# Shaping an antibody against 5-hydroxyisourate hydrolase

A tyrosine near the C-terminus of 5-hydroxyisourate hydrolase offers a binder both a ring to lean on and a hydrogen-bonding partner. The site also includes leucines, histidines, arginines and the polar N-terminus.

Target: MKNNPITTHVLDTSLGKPASGITIELLVQQDNKWRLLSSAVTNEDGRITDWQDNTWYQEKVDEQLFGTYKIVFLLEPYWQQQNLTAFYPSVDINFKLEDTRHHHIPLLLSPYGYSTYRGS

Starting antibody Fv: VH: QVELVQSGAEVKKPGESLKISCKGSGYFSLMITYGWVRQAPGKGLEWMGEILEVILLKEYSPSFQGQVTISADKSISTAYLQWSSLKASDTAMYYCARTDDEIEVFVYWGQGTLVTVSS VL: DIALTQPASVSGSPGQSITISCTGTSSDFSNDSFISWYQQHPGKAPKLMIYEFSYRPSGVSNRFSGSKSGNTASLTISGLQAEDEADYYCSSTNIVKSRSVFGGGTKLTVL

Here is the predicted structure of the unmutated complex.
């Protein structure tokens, strides 16, 4: 069983809480087009346990996974459940996977702002 | 450089309360996790729990759930470990530790706080 | 409740290689769990030597290497030196549950 190479953690910084119930889509760039790999939903801790379909990484050698990815956070239902007016119906984050280390792509979220980061 | 400086050694009696601290300095990140690790005299390391500083999200080892309180004050980059009523079995060295942006385990360690609980 | 099993002690001579094992349950080695290795000299705080099974943080000698096979992780130290004499702990960290556990520790003696 291979480890999940791409994880996320969604945190609502305006409420000081994990953001639960957010649908997340993972896409990979192939031939200059985006191909959907899988999706997940954040749990009560704002994390994903695994992708719903994990065959995209379980059935490949780690180096075959190198490429450009997009993680899409579908936020509108989250705002509606909170009865909040918010600016971002979704957030797309493009990133490169160029080594075999685990890649964590967090989202720090508020109604009118967001951030993500990778260490230096 | 990241540094973690812990509060000084404590000598306490059973039943007393105690709050020890761990102040971080140097490199900062949005996803800093502080953890607490116990080492009883002559024994191994035990993970007690951790706190994600940005939203103060806590997780405890089942062995320590309800026995201690982990907290933090992000305005001063300080994590805390707290007992409401100390026992003699709480005598140990207590380390704080911290993750890095790309390393999701404890990279930085404080010098340790020795807590001695005796009658 | 989750136990990682390490030998209580290992020994080797200067210049030799040694391996310390760390064996756990399937949950300790789940696809959300990473194994790390820590070195602790007497009276000192632990130092991270290996993370994610086999990666070295900056400043750790390439004499230290890590590997995994099934539910066993291994720390290998090549070219043993006197300063390698220390206690070594493996740890399993579940990055979804935000939980960690340490093994019982291994005392390395350099003869």
């Amino acid at each position: 069983m291979k480890n999940n190479p791409i994880t996320t953690h969604v945190l609502d910084t305006s409420l000081g809480k994990p953001a639960s119930g957010i649908t997340i889509e993972l896409l990979v760039q192939q031939d200059n087009k985006w191909r959907l790999l899988s999706s997940a939903v954040t749990n009560e801790d704002g994390r994903i346990t695994d992708w719903q379909d994990n065959t995209w990484y379980q059935e490949k050698v780690d180096e075959q996974l190198f490429g450009t990815y997009k993680i899409v956070f579908l936020l509108e239902p989250y705002w509606q459940q909170q009865n909040l007016t918010a600016f971002y119906p979704s957030v797309d984050i493009n990133f490169k996977l160029e080594d075999t280390r685990h890649h964590h792509i967090p989202l720090l979220l508020s109604p009118y702002g967001y951030s993500t980061y990778r260490g230096s | 450089q990241v540094e973690l400086v812990q509060s000084g050694a404590e000598v306490k009696k059973p039943g007393e309360s105690l709050k020890i601290s761990c102040k971080g300095s140097g490199y900062f990140s949005l996803m800093i996790t502080y953890g607490w690790v116990r080492q009883a005299p002559g024994k191994g390391l035990e993970w007690m729990g951790e706190i994600l500083e940005v939203i103060l999200l806590k997780e405890y080892s089942p062995s320590f759930q309800g026995q201690v309180t982990i907290s933090a004050d992000k305005s001063i980059s300080t994590a805390y470990l707290q007992w409401s009523s100390l026992k003699a079995s709480d005598t140990a060295m207590y380390y704080c530790a911290r993750t890095d942006d790309e390393i999701e385990v404890f990279v930085y360690w404080g010098q340790g706080t020795l807590v001695t609980v005796s009658s | 409740d989750i136990a990682l099993t390490q030998p209580a002690s290992v020994s080797g001579s200067p210049g030799q290689s040694i391996t310390i094992s760390c064996t756990g349950t399937s949950s300790d080695f789940s696809n959300d769990s990473f194994i790390s290795w820590y070195q602790q000299h007497p009276g000192k705080a632990p130092k991270l030597m290996i993370y994610e099974f086999s990666y070295r943080p900056s400043g750790v000698s390439n004499r230290f290497s890590g590997s995994k096979s099934g539910n066993t992780a291994s720390l290998t130290i090549s070219g043993l030196q006197a300063e390698d004499e220390a206690d070594y702990y493996c740890s399993s960290t579940n990055i979804v549950k935000s939980r960690s556990v340490f093994g019982g520790g291994t005392k390395l003696t350099v003869l």

Nothing here is measured in a lab: both structures and outcomes are computed predictions. Binder residues carry H: (heavy) or L: (light), and target residues have no prefix. Numbering runs sequentially along each chain. Each round is compared with the parent sequence, the best design so far. Mutations arrive together, so explanations are inferences.

## Round 1

What happens to binding with L:N31S + L:F34N + L:V96I? It is predicted to fall sharply, so the parent sequence stays.

In the parent's CDR-L1, L:N31 hydrogen-bonds to N3, N4 and D50, while L:F34 rests against N3 and H102. L:V96 in CDR-L3 touches T49. The variant cannot be placed reliably, perhaps because smaller side chains undermine CDR-L1's hold.

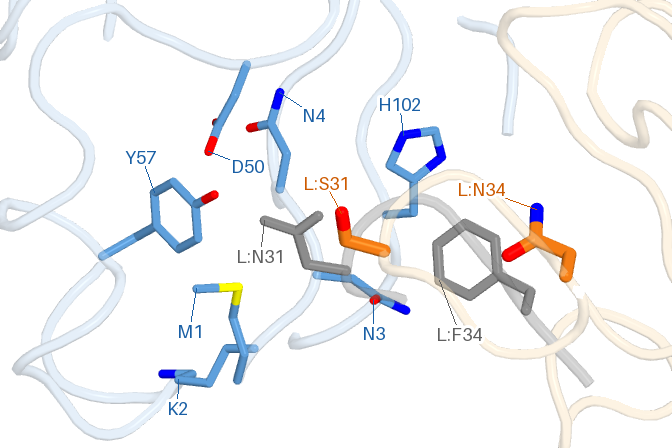
L:N31S + L:F34N near N3, N4, D50 and H102, with old side chains gray, new ones orange and target residues blue. Throughout, dashed lines are the polar contacts of just the one model drawn; the text counts only contacts that most of the models share.

## Round 2

Would H:L30F + H:L52G + L:S33T be a gain or a loss? A large predicted loss, and it is dropped.

H:L30 normally meets L108 and Y117, H:L52 meets L11, and the L:S33 backbone bonds to N3. No dependable complex emerges. Glycine removes a hydrophobic side chain, and phenylalanine may crowd its neighbors.

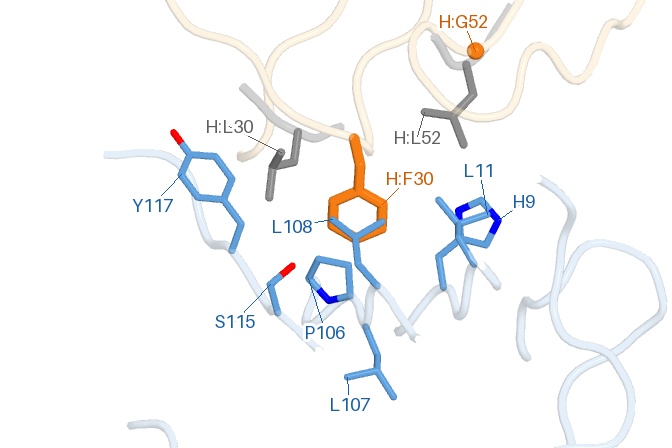
H:L30F + H:L52G beside L11, L108 and Y117.

## Round 3

Verdict on L:N31Q + L:F34R? Strongly detrimental in the prediction, so neither is kept.

Both original residues touch N3, and the variant's placement is uncertain. Replacing the ring against H102 with a flexible positive charge could be responsible.

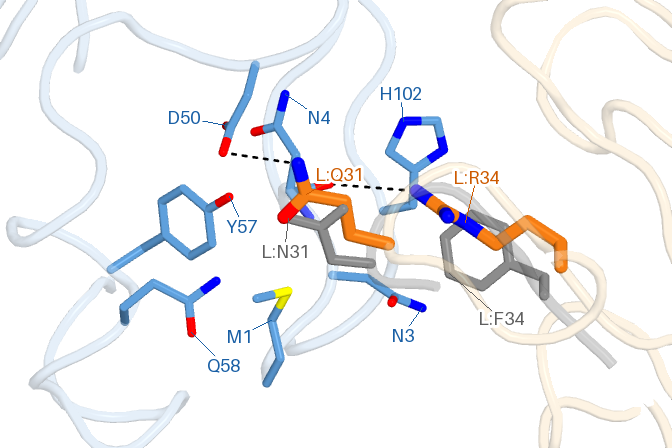
L:N31Q + L:F34R with N3, D50 and H102.

## Round 4

What happens to binding with H:M31W + H:L57N + L:S30D? It is expected to drop steeply, and the parent sequence stands.

H:M31 in CDR-H1 fits among L11, P106 and Y117, H:L57 covers P18, and L:S30 grazes N3. With no trustworthy variant structure, causes are tentative: tryptophan may be too bulky, or asparagine too polar.

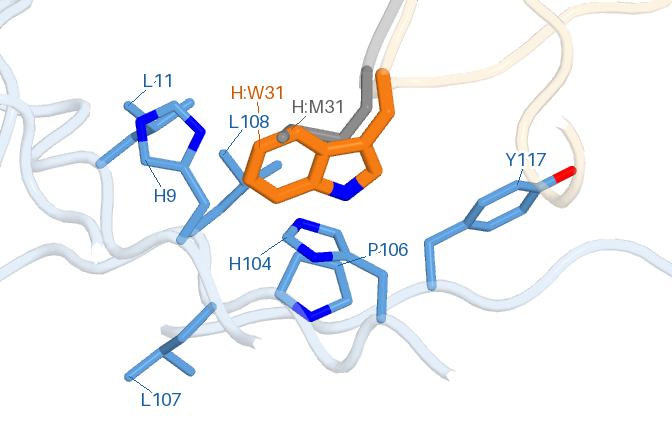
H:M31W among L11, P106 and Y117.

## Round 5

Would H:E102N + L:V96S be a gain or a loss? A predicted gain, and both enter the parent sequence.

In CDR-H3, H:N102 gives up salt bridges to R101 and R118, but bonds to the G119 backbone and, through its own backbone, to R101. R101 now pairs with L:E52 and touches L:Y51, which may compensate. L:S96 trades packing on T49 for glancing contacts in largely polar surroundings.

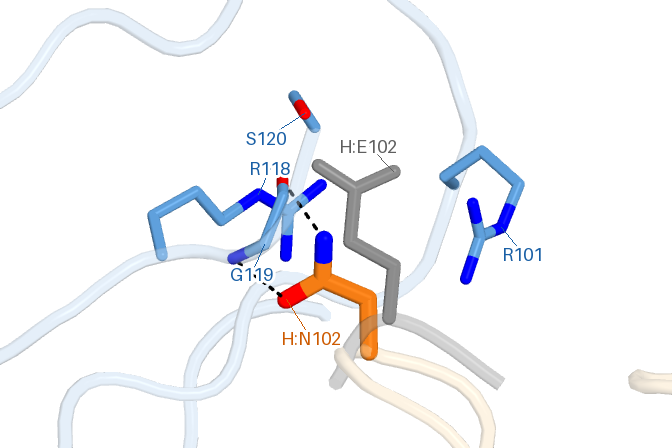
H:E102N near R101, R118 and G119.

## Round 6

Verdict on H:V54F + H:N102W? Detrimental as modelled, and not retained.

H:F54 in CDR-H2 reaches T13. H:W102 lies against R101, G119 and S120 but loses asparagine's hydrogen bonds, while R101 loses its L:Y51 packing and L:E52 salt bridge. Bulk seems a poor substitute for this polar network.

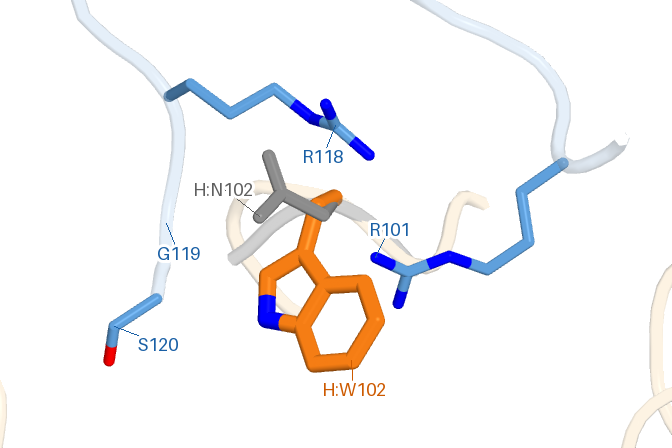
H:N102W near R101, G119 and S120.

## Round 7

What happens to binding with H:I55L + L:F34I? It is predicted to weaken, so the parent sequence remains.

H:L55 keeps L11, G16 and K17 but loses P18. L:I34 loses H102 and only brushes N3, and several R101 contacts disappear. Both swaps stay hydrophobic, suggesting that shape matters too.

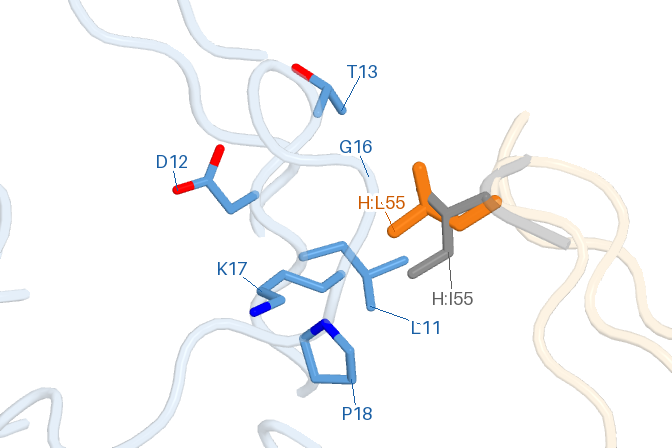
H:I55L beside L11, G16, K17 and P18.

## Round 8

Would H:L57W + L:S30G + L:F34R be a gain or a loss? A computed loss, and it is discarded.

H:W57 adds K17 to its P18 contact. However, L:G30 loses a backbone bond to N3, and L:R34 leaves H102 while bonding to the N4 backbone. Disturbing CDR-L1 may outweigh the added packing.

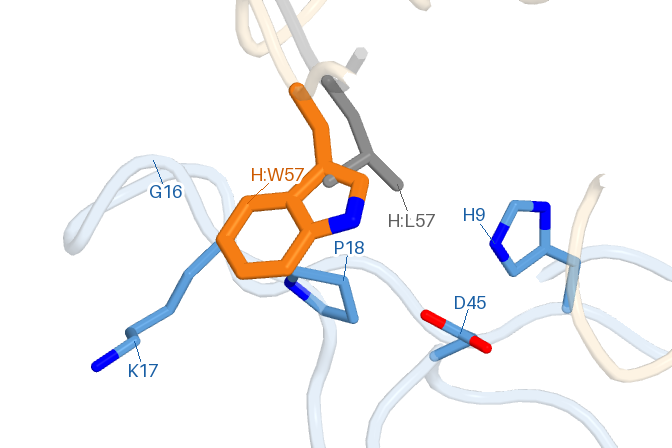
H:L57W next to K17 and P18.

## Round 9

Verdict on H:S29M + H:V54F + H:L57H + L:S98E? Predicted to be highly detrimental, so none carries forward.

H:M29 still skims Y117, H:F54 reaches T13, H:H57 retains P18, and L:E98 turns a hydrogen bond with R47 into a salt bridge. L:Y55 loses its bond to the R101 backbone, but the contacts do not explain so large a decline.

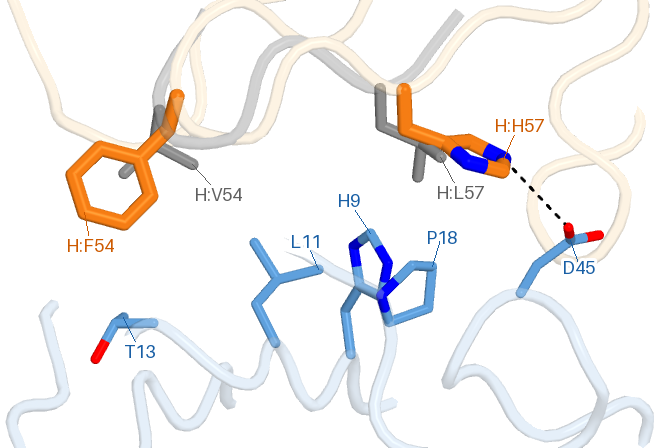
H:L57H + H:V54F near L11, T13 and P18.

## Round 10

What happens to binding with H:M31I + L:F34Y? It is expected to stay about level, and the parent sequence is unchanged.

H:I31 exchanges L11 for P106 and L108 while holding Y117. L:Y34 preserves the ring's contacts with N3 and H102 and adds a bond to the N4 backbone. Similar chemistry appears to do a similar job.

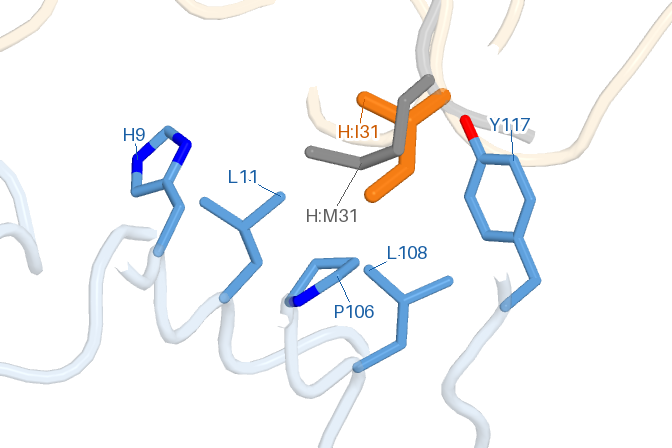
H:M31I among L11, P106, L108 and Y117.

## Round 11

Would H:S29R + L:E52K be a gain or a loss? A severe predicted loss, and both are set aside.

H:S29 hardly reaches Y117, whereas L:E52 in CDR-L2 pairs with R101 and bonds to the H102 backbone. The variant has no convincing placement, plausibly because lysine repels R101.

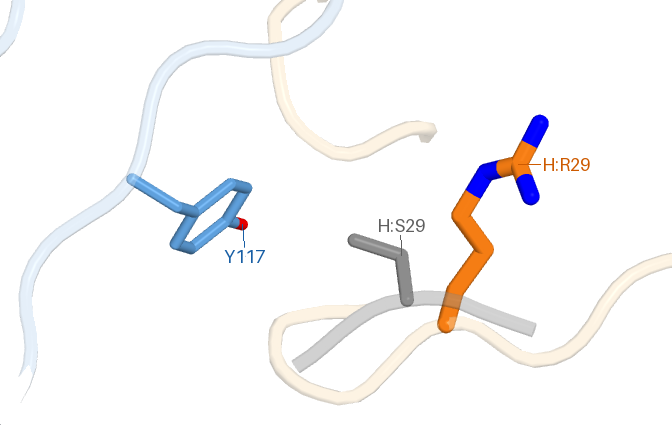
H:S29R near Y117, with the variant overlaid on the parent's pose.

## Round 12

Verdict on H:L30P + H:L57W + H:V105A + L:N31Q? Beneficial in the prediction, and all four join the parent sequence.

H:P30 keeps Y117 but releases L108, while the broad H:W57 ring spans K17 and P18. H:105 makes no stable target contact either way. L:Q31 loses bonds to D50 and Y57 yet retains its backbone bonds to N3 and N4. New bonds from H:N102 to R118 and from L:D32 to the D50 backbone may contribute.

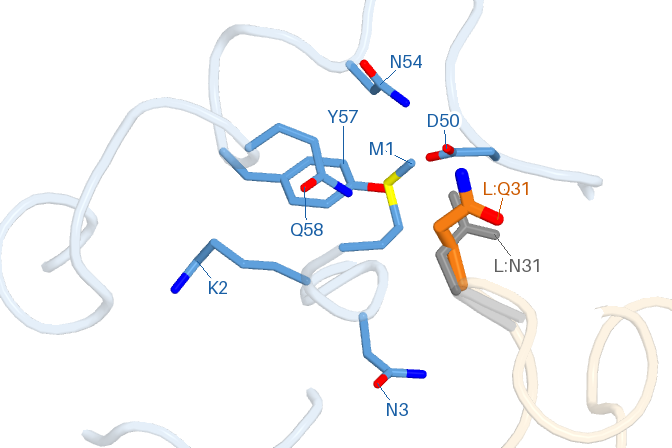
L:N31Q near M1, N3, D50 and Y57.

## Round 13

What happens to binding with H:N102A + L:Q31N + L:S96V? Modelled binding falls substantially, so the parent sequence holds.

Alanine cannot make asparagine's bonds to R118 and G119, and L:V96 loses a backbone bond to N43. L:N31 regains D50 as L:D32 loses its bond there. The weakened polar network is a likely cause.

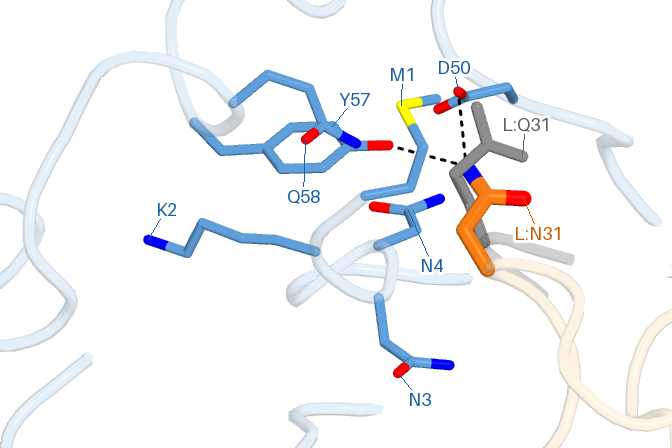
L:Q31N beside N3, N4 and D50.

## Round 14

Would H:M31L + H:L52A + H:I55W be a gain or a loss? A large computed loss, and it is not adopted.

H:L31 exchanges H9 and L11 for Y117, and H:A52 no longer reaches L11. H:W55 gains L108 but abandons G16, K17 and P18. The hydrophobic surfaces probably fit less closely.

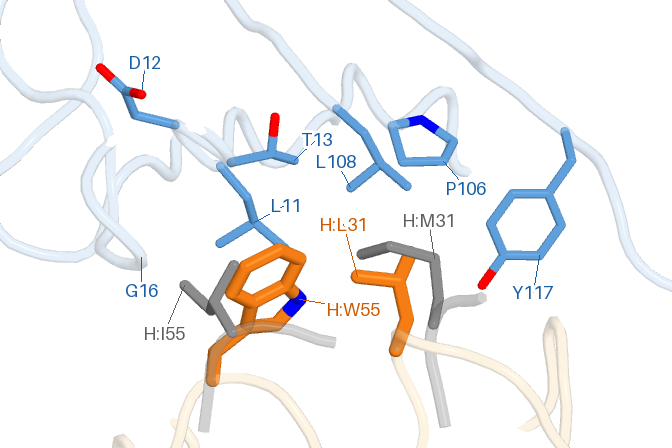
H:I55W + H:M31L around L11, T13, L108 and Y117.

## Round 15

Verdict on H:N102E + L:Q31N + L:S96V? Strongly detrimental as modelled, and the parent sequence stays.

H:E102 restores salt bridges to R101 and R118, but the L:96 bond to N43 and the L:D32 bond to D50 vanish again. Only H:102 differs from round 13, so those salt bridges evidently cannot rescue this combination.

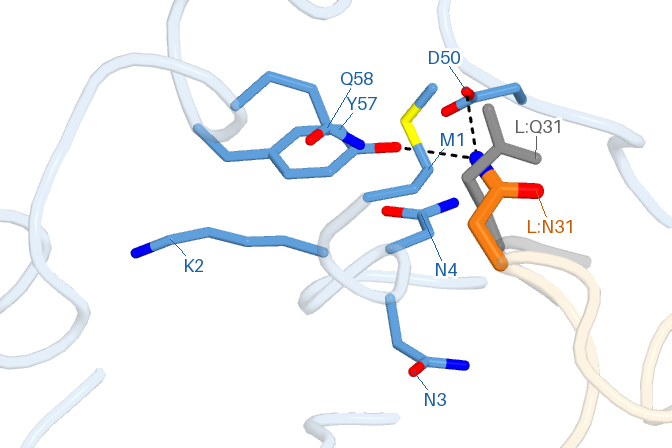
L:Q31N with N3, D50 and Y57.

## Round 16

What happens to binding with L:S33F + L:F34Y + L:Y51R + L:Y55I? It is predicted to drop markedly, and none is kept.

L:F33 loses the backbone bond to N3, L:Y34 loses H102, and L:I55 lets go of T100 and R101. Framework residue L:R51 puts positive charge beside R101, probably adding repulsion.

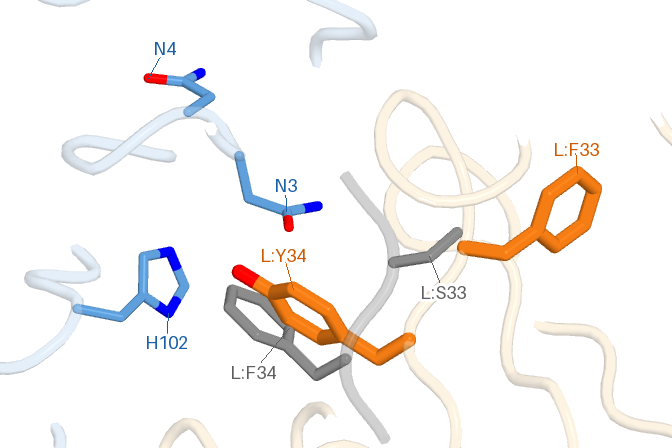
L:F34Y + L:S33F near N3, N4 and H102.

## Round 17

Would H:M31V + H:V54L + H:E104L be a gain or a loss? A predicted gain, and all three are kept.

H:V31 shifts from H9, L11 and P106 to L108 and Y117, while H:L54 maintains the L108 contact. H:L104 settles against H102, replacing a glutamate that only grazed H104. H:D101 now engages R47 and H104, so CDR-H3 may fit better overall.

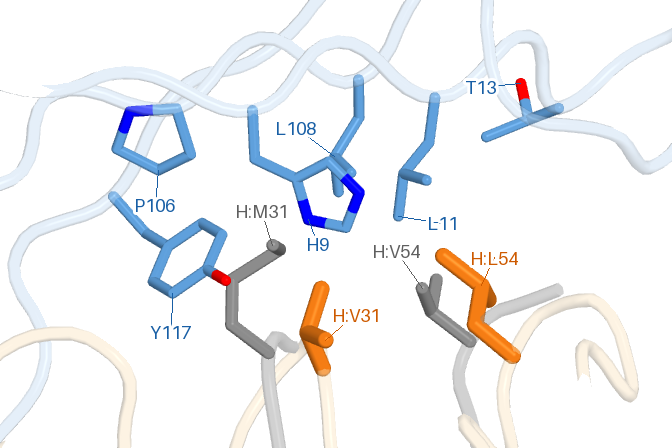
H:M31V + H:V54L among L11, L108 and Y117.

## What the target asks of a binder

Round 17 gives the best design, predicted to bind far better than the start. It combines the mutations of rounds 5, 12 and 17.

Final antibody: VH: QVELVQSGAEVKKPGESLKISCKGSGYFSPVITYGWVRQAPGKGLEWMGEILELILWKEYSPSFQGQVTISADKSISTAYLQWSSLKASDTAMYYCARTDDNILAFVYWGQGTLVTVSS VL: DIALTQPASVSGSPGQSITISCTGTSSDFSQDSFISWYQQHPGKAPKLMIYEFSYRPSGVSNRFSGSKSGNTASLTISGLQAEDEADYYCSSTNISKSRSVFGGGTKLTVL

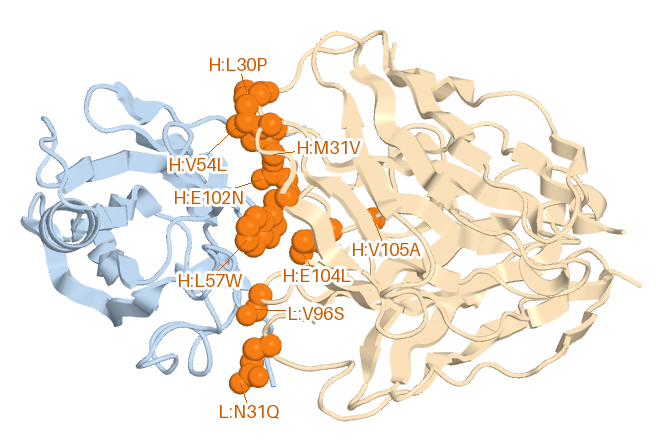
The final complex, with the target pale blue, the binder pale orange and side chains changed from the start as orange spheres.

The predictions favor hydrophobic heavy-chain residues over the nonpolar patch: H:P30 and H:V31 at Y117, H:L52 at L11, H:L54 at L108, and H:I55 and H:W57 at P18. In CDR-H3 they favor acidic H:D101 by R47, neutral polar H:N102 by R118, and nonpolar H:L104 against H102.

On the light chain, they favor backbone bonds from CDR-L1 to N3 and N4, an aromatic ring at L:34, and small polar L:S96 by N43 and T49. R101 appears well served by acidic L:E52 together with L:Y51 and L:Y55.

They disfavor combinations that put positive charge near R101, shrink H:L52, remove the L:34 ring, or place tryptophan at H:31, H:55 or H:102. No mutation is tested alone, so each preference may depend on its neighbors: H:L57W and L:N31Q appear in both predicted losses and a predicted gain.